# Interface variants of a minibinder against a Chromatiaceae coiled coil domain-containing protein

Target, a coiled coil domain-containing protein from Chromatiaceae (possibly a single domain): MSTRDEYLASMKLQIDEWTTEIDAMEARADAVQPNARAEFQSQLAGLRAQRDNSENKLEEVRSASDGAWQRVKGEADNLWTAFKDSAAAFRAHYK

Starting minibinder, 92 residues: SALRRLARRMMRRLRGRFRRIVEGFERNLAEASTEEQKAIERKVARIALRGLIRRTKEYLGPVIAELGDPRERAEYEAFVRRIEEEDRRVAQ

A model of the two together, with the target as the first chain:
Amino acid sequence: MSTRDEYLASMKLQIDEWTTEIDAMEARADAVQPNARAEFQSQLAGLRAQRDNSENKLEEVRSASDGAWQRVKGEADNLWTAFKDSAAAFRAHYK
Amino acid sequence: SALRRLARRMMRRLRGRFRRIVEGFERNLAEASTEEQKAIERKVARIALRGLIRRTKEYLGPVIAELGDPRERAEYEAFVRRIEEEDRRVAQ
Repeated sequence: MSTRDEYLASMKLQIDEWTTEIDAMEARADAVQPNARAEFQSQLAGLRAQRDNSENKLEEVRSASDGAWQRVKGEADNLWTAFKDSAAAFRAHYK
Repeated sequence: SALRRLARRMMRRLRGRFRRIVEGFERNLAEASTEEQKAIERKVARIALRGLIRRTKEYLGPVIAELGDPRERAEYEAFVRRIEEEDRRVAQ
């Protein structure tokens, strides 16, 4: 098993974990005050889009040449970090 | 081996997630003051536990199968059963 394969497997697991976390966040929408629900759902959709961007970048890592994949990995790591920061901010805002 | 190292890393991550789900659920349920809040906490926990079962089977399962070690397979099967038991308990 290559270093790229290990990275892909670990990142796929992490992205899928956060897919479930986003679904769990959505289940709490009924606890949000009615006048804040539209913004809650809008921000959650933004989180889903950022997760999708990370997933798409991970596919670029998978398909990259042997000489290029670590650069693409760096891009994937940056997107993933930005996603996790956004998710943390979302949690802090909605408790 | 690289495969065994991956299996152990995945198992540690999934077990850590399981512990956090259970502990979070117990805390949030104990702090819930209405039946409506408790129902939300049960729904959230079940989403998390079912996701964990799916991820454990989808990502760790194939690695355990490829590794071919009976001890690792037994640990994997016991872990899946434990998550499934917790999902049923939360549903009560």

The site runs from target M1 along a helix to A31. Its middle is acidic, with D16, E17, E21 and D23 surrounding T20. Target A9, L13, A24 and A27 offer nonpolar surface, and R28 adds a positive charge near the far end.

Binder helix 1 covers the N-terminal part of this stretch, where its R5, R13 and R17 form salt bridges with target E6, E17 and E21, respectively. Helix 2 runs back along the site, from binder I40 beside target A31 to binder Y59 beside target K12.

All structures and binding effects described here are inferred by computation, not observed in experiments. Each variant is made from, and compared with, the parent sequence, meaning the best design up to that point. Swaps always refer to the binder.

## Helix 2 and the scaffold behind it

The I40F/K43F variant is a far poorer predicted binder than the starting design. In the parent sequence, these helix 2 residues cover the far end of the site, I40 against target R28 and A31, and K43 against target A27. With both phenylalanines present, the model cannot place the binder reliably, so no new contacts can be assigned. The rings may be too bulky for closely apposed helices, though their effects cannot be separated.

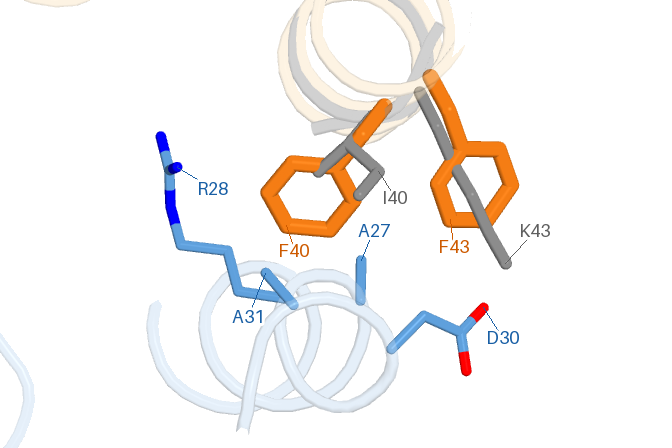
I40F/K43F laid onto the parent's pose near target A27, R28, D30 and A31, with old side chains in gray, new ones in orange and target residues in blue. Each close-up shows one of several predicted models, with close polar atoms joined by dashes; some don't hold up in repeat predictions, and the text doesn't count them.

With E86F, computed binding goes up, and the variant becomes the parent sequence. Position 86 lies in binder helix 3, where neither glutamate nor phenylalanine keeps a contact with the target. At the interface, packing against target E17 passes from binder R13 to R17. An indirect effect through the binder's fold is possible, but the contacts do not explain the gain.

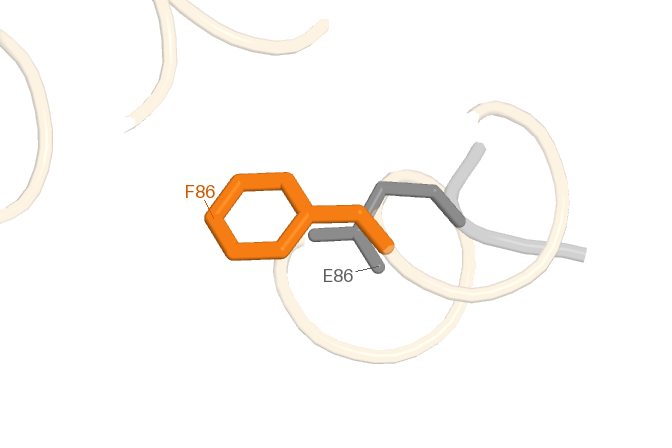
E86F, with no target residue near enough to be drawn.

Predicted affinity falls sharply with I40A/V44E. Alanine at binder position 40 gives up the packing on target R28 and A31. One turn along helix 2, E44 lies against target R28 as valine did and adds a salt bridge to it. Farther away, binder R5 loses its bridge to target E6, and binder R17 its packing on target E17. The new charge pair apparently cannot make up for what is lost.

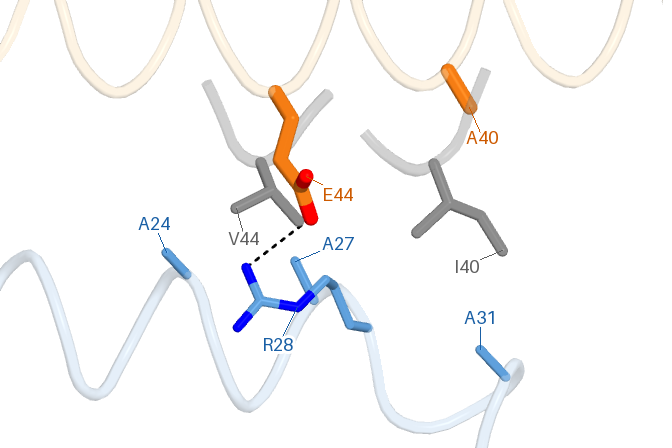
I40A/V44E beside target A24, A27, R28 and A31.

## The central groove and the helix 1 edge

R9M/A48L outperforms the parent sequence in silico, and both swaps are carried forward. In helix 1, R9 only grazes target E6 and S10, whereas methionine settles against S10. In helix 2, A48 scarcely reaches target T20, whereas leucine spans T20, E21 and A24, plausibly filling space left open between the helices.

Helix 1 also adjusts. Binder A2 and R13 pick up target M1 and L13, respectively, while binder L6 leaves target A9 and binder M10 draws back from target A9 and L13. The gain belongs to the two swaps together.

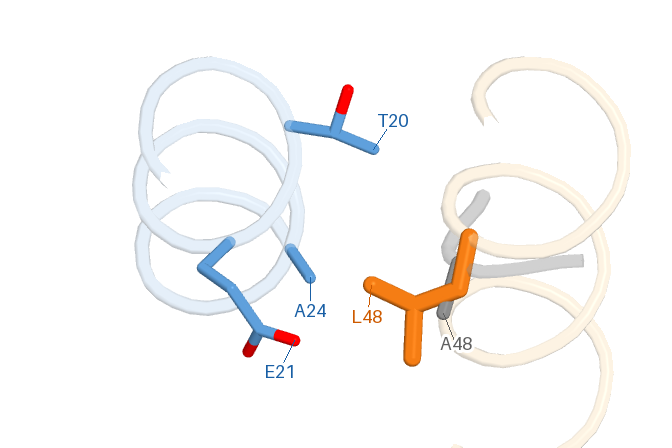
A48L with target T20, E21 and A24.

L6F/Y59E is much less likely to bind, by the model. Binder F6 keeps the leucine's contact with target M1 and extends to A9. On helix 2, Y59 lies across target K12, L13 and D16 and hydrogen bonds to D16. Glutamate retains only the L13 packing and sets a negative charge beside that aspartate. Binder A2 and M9 also lose their packing. Trading a hydrogen-bonding ring for a repelling charge is a likely cause, although F6 may contribute.

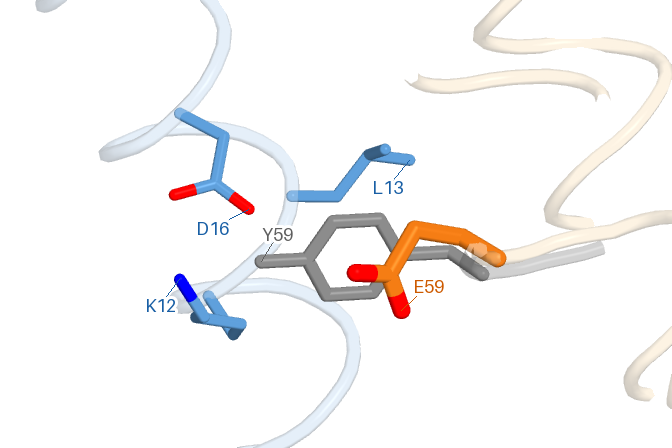
Y59E with target K12, L13 and D16.

Computed binding is essentially unchanged by L3F/R54L, which is not adopted. Phenylalanine at binder position 3 reaches target M1, where leucine had no lasting contact, while L54 gives up the arginine's salt bridge to target D16. Binder R55 moves its hydrogen bond from target T20 to the backbone of D16, and binder L6 and M10 regain target A9. These gains and losses may roughly cancel.

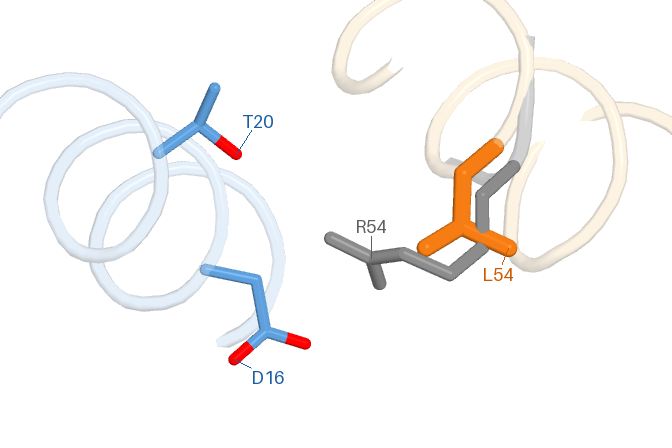
R54L near target D16 and T20.

L3I/L48I underperforms by a wide margin in silico. Binder position 3 stays clear of the target with either side chain. At position 48, isoleucine keeps target A24 but loses T20 and E21, and binder K43 comes away from target A27. Isoleucine has the same volume as leucine but branches nearer the backbone, which suggests that shape matters at position 48. This pair of swaps does not isolate that effect.

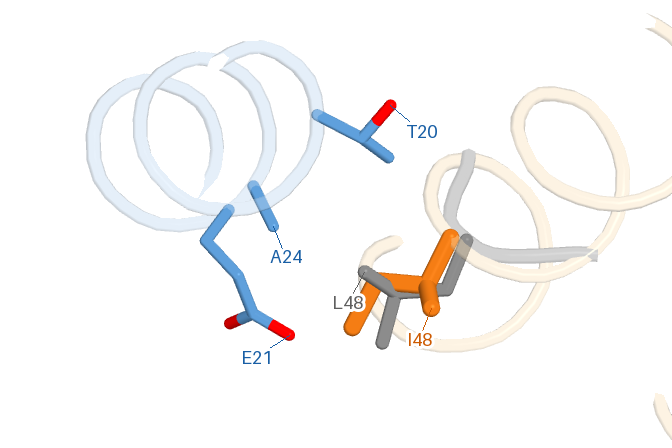
L48I with target T20, E21 and A24.

L6I leaves predicted affinity about where it was, so the parent sequence keeps its leucine. Both side chains touch target M1, and isoleucine adds E6. Nearby, binder M9 gains target A9 and binder M10 gains target L13. Additional contacts along this edge do not necessarily make a better predicted binder.

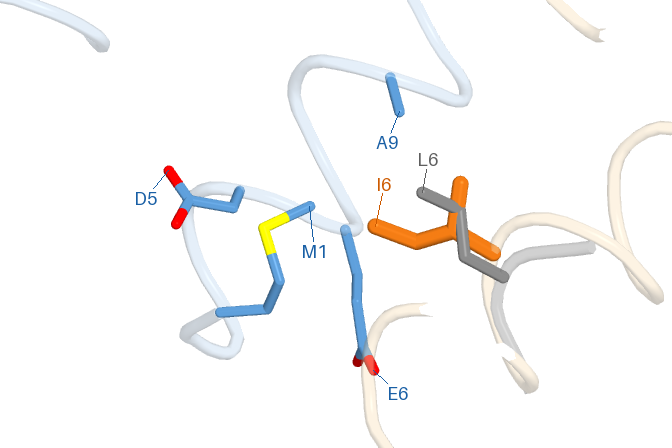
L6I among target M1, D5, E6 and A9.

The R13S/I47T variant shows a large drop in computed binding. Binder R13 stretches over target L13, Q14 and E17 and forms a salt bridge with E17, while the short serine only brushes L13. On helix 2, threonine preserves the isoleucine's contacts with target D23 and A24, though with less nonpolar surface. Losing the arginine's reach is the more visible change, but either swap could be costly.

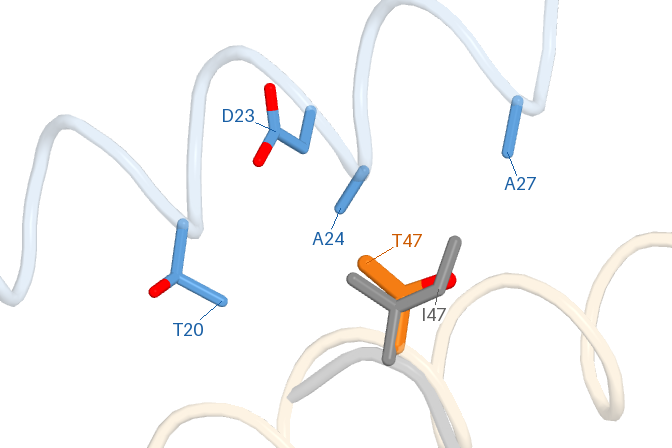
I47T with target T20, D23, A24 and A27.

## Flanking salt bridges and helix 2 packing

E41F/R54L makes a much poorer predicted binder. Helix 2 loses the salt bridges from its E41 to target R28 and from its R54 to target D16. The new F41 hardly meets R28, L54 has no stable partner, and binder R55 loses its hold on target E17 and T20. Because R54L is tolerated alongside L3F, suspicion falls on the phenylalanine at position 41 or on the combination.

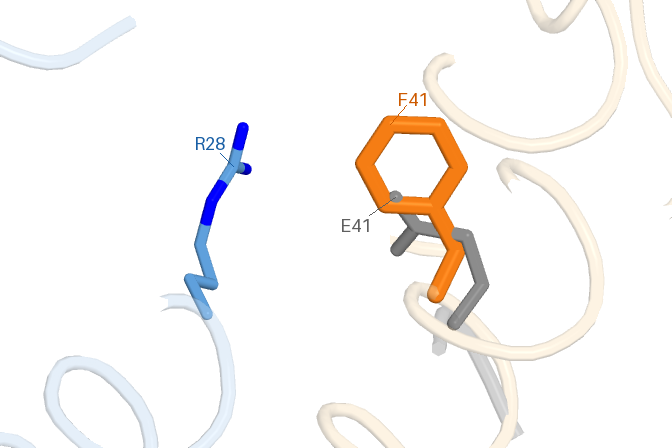
E41F beside target R28.

Predicted affinity falls with the single swap R5M. Arginine at this helix 1 position pairs with target E6, whereas methionine makes no persistent contact. With no other contact changing, the lost salt bridge is the simplest explanation in this parent sequence, although it need not matter equally in every background.

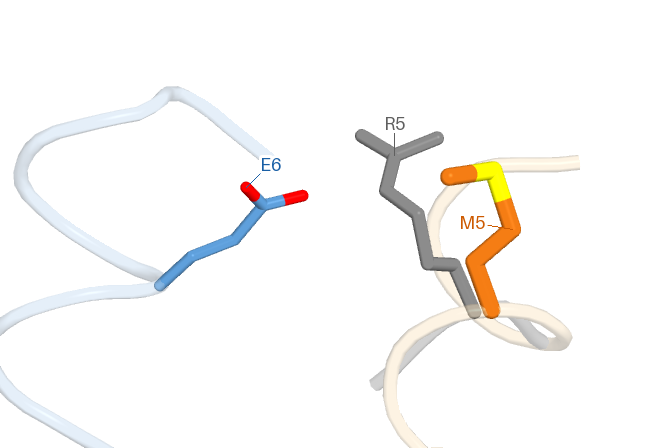
R5M beside target E6.

L48M also underperforms in silico. Methionine retains target A24 but not the leucine's packing on T20 and E21, and binder R17 now lies against E21. This swap isolates position 48 and supports a specific preference for leucine. Its forked tip seems to cover the patch better than a flexible, unbranched chain.

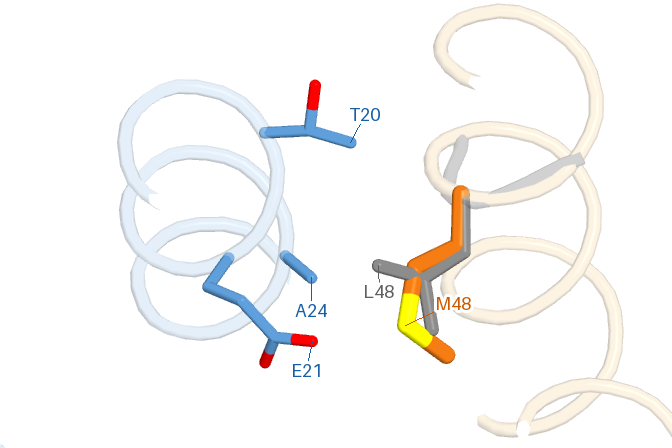
L48M with target T20, E21 and A24.

By the model, I40Y is far less likely to bind. In this parent sequence, binder I40 only skims target R28 and A31, while tyrosine both packs against R28 and hydrogen bonds to it. The contacts therefore do not account for the loss. Together with the variants carrying phenylalanine or alanine here, the result suggests that a medium-sized aliphatic residue fits best.

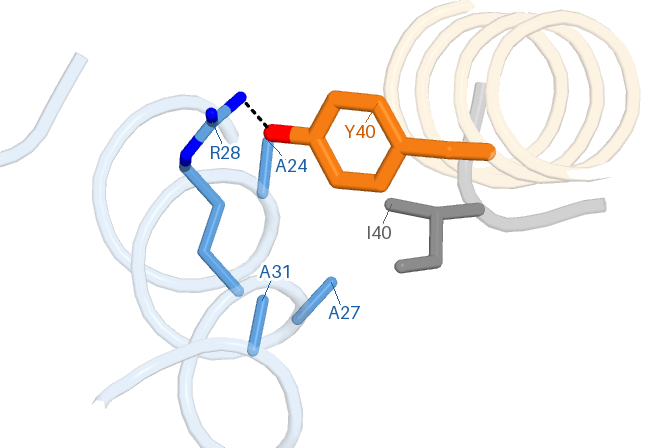
I40Y near target A24, A27, R28 and A31.

## Target L13 and the acidic middle

M10F/R17Q is a better predicted binder and becomes the parent sequence. Binder M10 makes only glancing contact with target A9 and L13, whereas phenylalanine rests on both, a reasonable match of a broad ring to a nonpolar patch. Binder Q17 exchanges the arginine's salt bridge to target E21 for packing and a hydrogen bond with target E17.

Around them, binder R13 loses its bridge to target E17 and hydrogen bonds to target S10, and binder Y59 gains a hydrogen bond to the backbone of target K12. Neither swap can be credited alone.

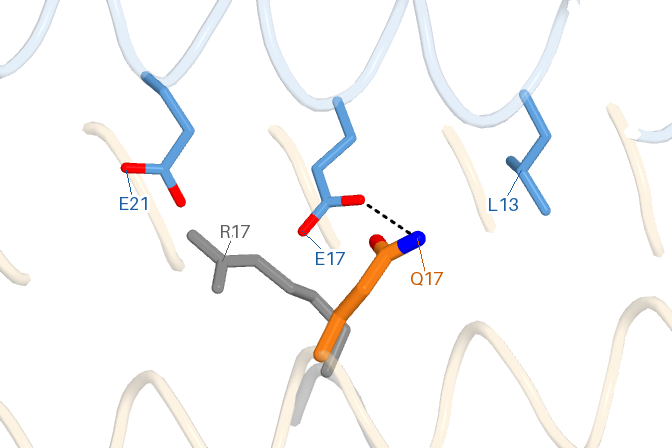
R17Q with target L13, E17 and E21.

Computed binding goes down steeply with L48I/G51E. Isoleucine holds target T20 and A24 but loses E21. Binder G51 sits at the fringe of target T20, and glutamate packs on that threonine while bringing its charge close to target D16. Binder R55 gains bonds to D16, but binder R13, I40 and K43 lose packing on target Q14, R28 and A27, respectively. Crowding and repulsion at position 51 may compound the poorer fit at position 48.

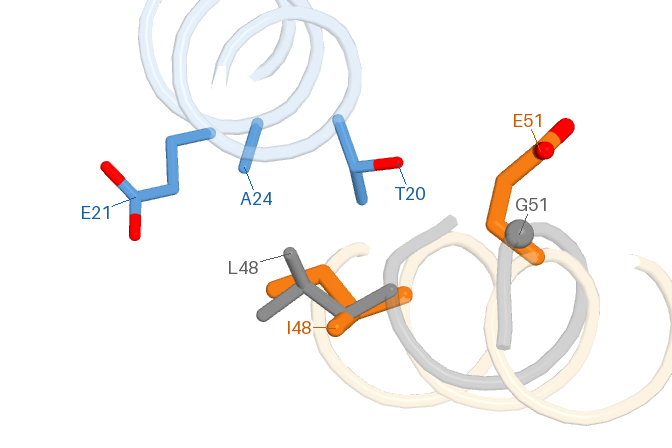
L48I/G51E with target T20, E21 and A24.

## The outer margins of the site

The double charge reversal R5E/E41R performs about as well as the parent sequence in silico and is not retained. Binder position 5 loses its salt bridge to target E6, and position 41 now presents a like charge to its former partner, target R28. Binder I47 also loses target D23, and binder Y59 its bond to the backbone of target K12. The contacts do not explain this tolerance, particularly given R5M, but neither salt bridge appears indispensable.

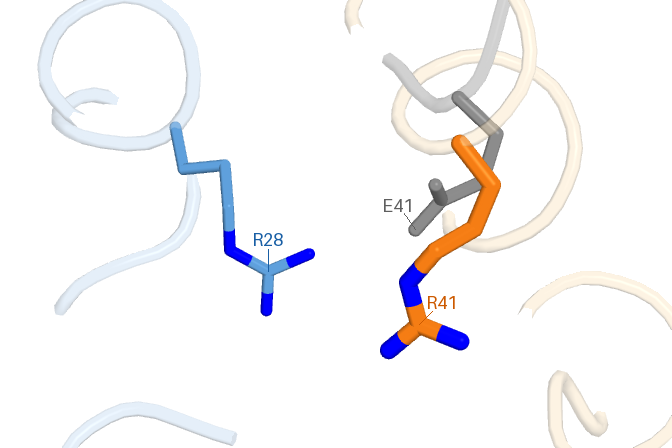
E41R beside target R28.

Q37L has no clear effect on predicted affinity, and glutamine stays. Binder Q37, on helix 2, makes no sustained contact, and leucine only just reaches target A31, while binder I40 gains target D30. The position is probably too peripheral for a nonpolar side chain to bury much surface.

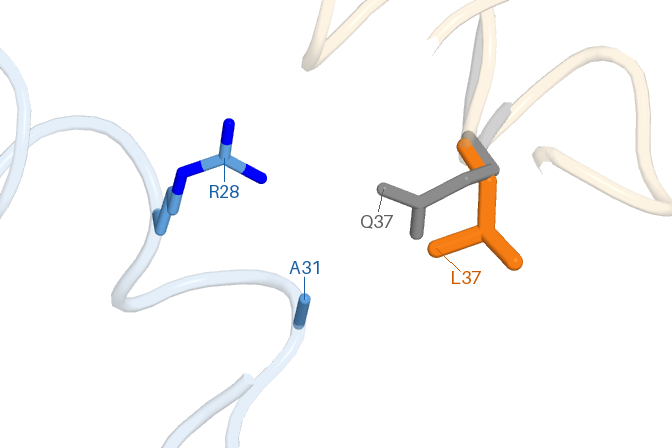
Q37L near target R28 and A31.

## Polar contacts around target D16 and E17

R20L/Y59F is a poorer predicted binder. Leucine removes the salt bridge from binder R20, on helix 1, to target E17. Phenylalanine still lies on target K12 and L13, but loses the tyrosine's packing on D16 and its hydrogen bonds to D16 and the K12 backbone. Binder R55 gains a bridge to target D16, and binder R13 leaves target Q14. Both swaps take polar partners away from target acids, which may explain the decline.

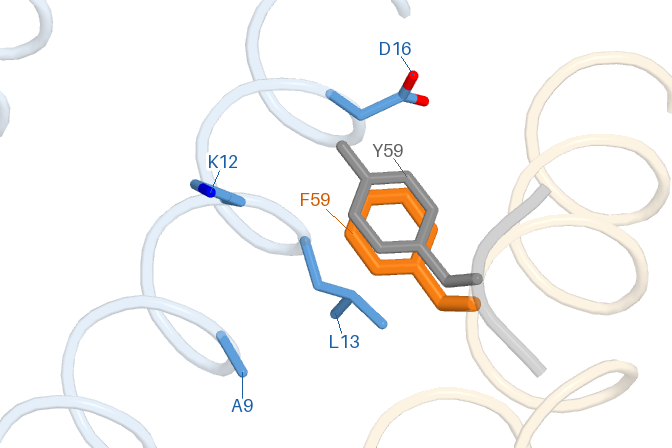
Y59F with target A9, K12, L13 and D16.

With Q17Y/I47V, computed binding goes down. Binder Y17 packs on target E17 and E21, and its hydrogen bond goes to E21 instead of E17. Valine touches target D23 and A24 as isoleucine did, with one carbon fewer. Although binder V44 gains target A27, binder R20 loses its bridge to target E17, and binder R13 and L48 lose target Q14 and T20, respectively. The ring may displace its neighbors, or the smaller valine may pack less snugly.

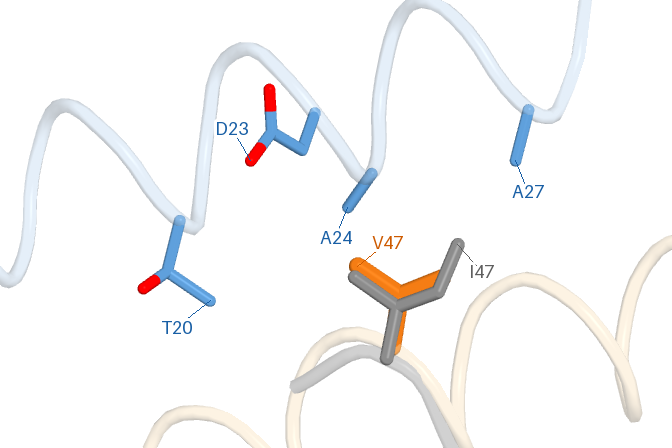
I47V with target T20, D23, A24 and A27.

## The whole interface

The best design overall carries R9M/M10F/R17Q/A48L/E86F. It is a far better predicted binder than the starting design, and its interface is modelled with confidence.

Final sequence: SALRRLARMFMRRLRGQFRRIVEGFERNLAEASTEEQKAIERKVARILLRGLIRRTKEYLGPVIAELGDPRERAEYEAFVRRIEEFDRRVAQ

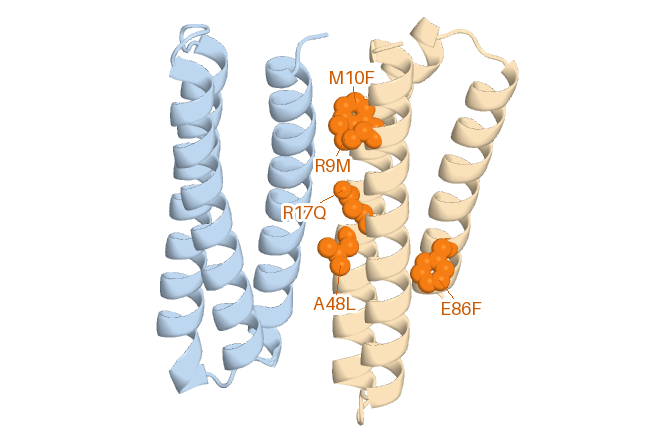
The final complex, with the target in pale blue, the binder in pale orange and side chains that differ from the start as orange spheres.

The predictions favor a binder with closely fitted aliphatic residues along helix 2. The best-supported choices are leucine at position 48, over target T20, E21 and A24, and isoleucine at position 40, beside target R28 and A31. Binder K43, V44 and I47 fill the stretch between them. On helix 1, the favored design places M9 on target S10 and F10 on target A9 and L13, though each arrives with a second swap. Binder F86 helps from outside the interface, for reasons that remain unclear.

Around the acidic middle, the predictions favor side chains that offer hydrogen bonds or positive charge, usually with packing as well. These include binder R13 at target S10 and Q14, binder Q17 and R20 at target E17, and binder Y59 at target K12 and D16, all supported only by paired swaps. Binder R55 bonds to target T20 but is never varied.

The models disfavor aromatic residues at position 40, and isoleucine or methionine at position 48. On the weaker evidence of paired swaps, they also disfavor smaller side chains at positions 13, 40 and 47, phenylalanine at 41 or 43, and acids at 51 or 59, close to target D16. The outer salt bridges vary in predicted importance with context, and extra nonpolar contact at the margins brings no clear computed gain.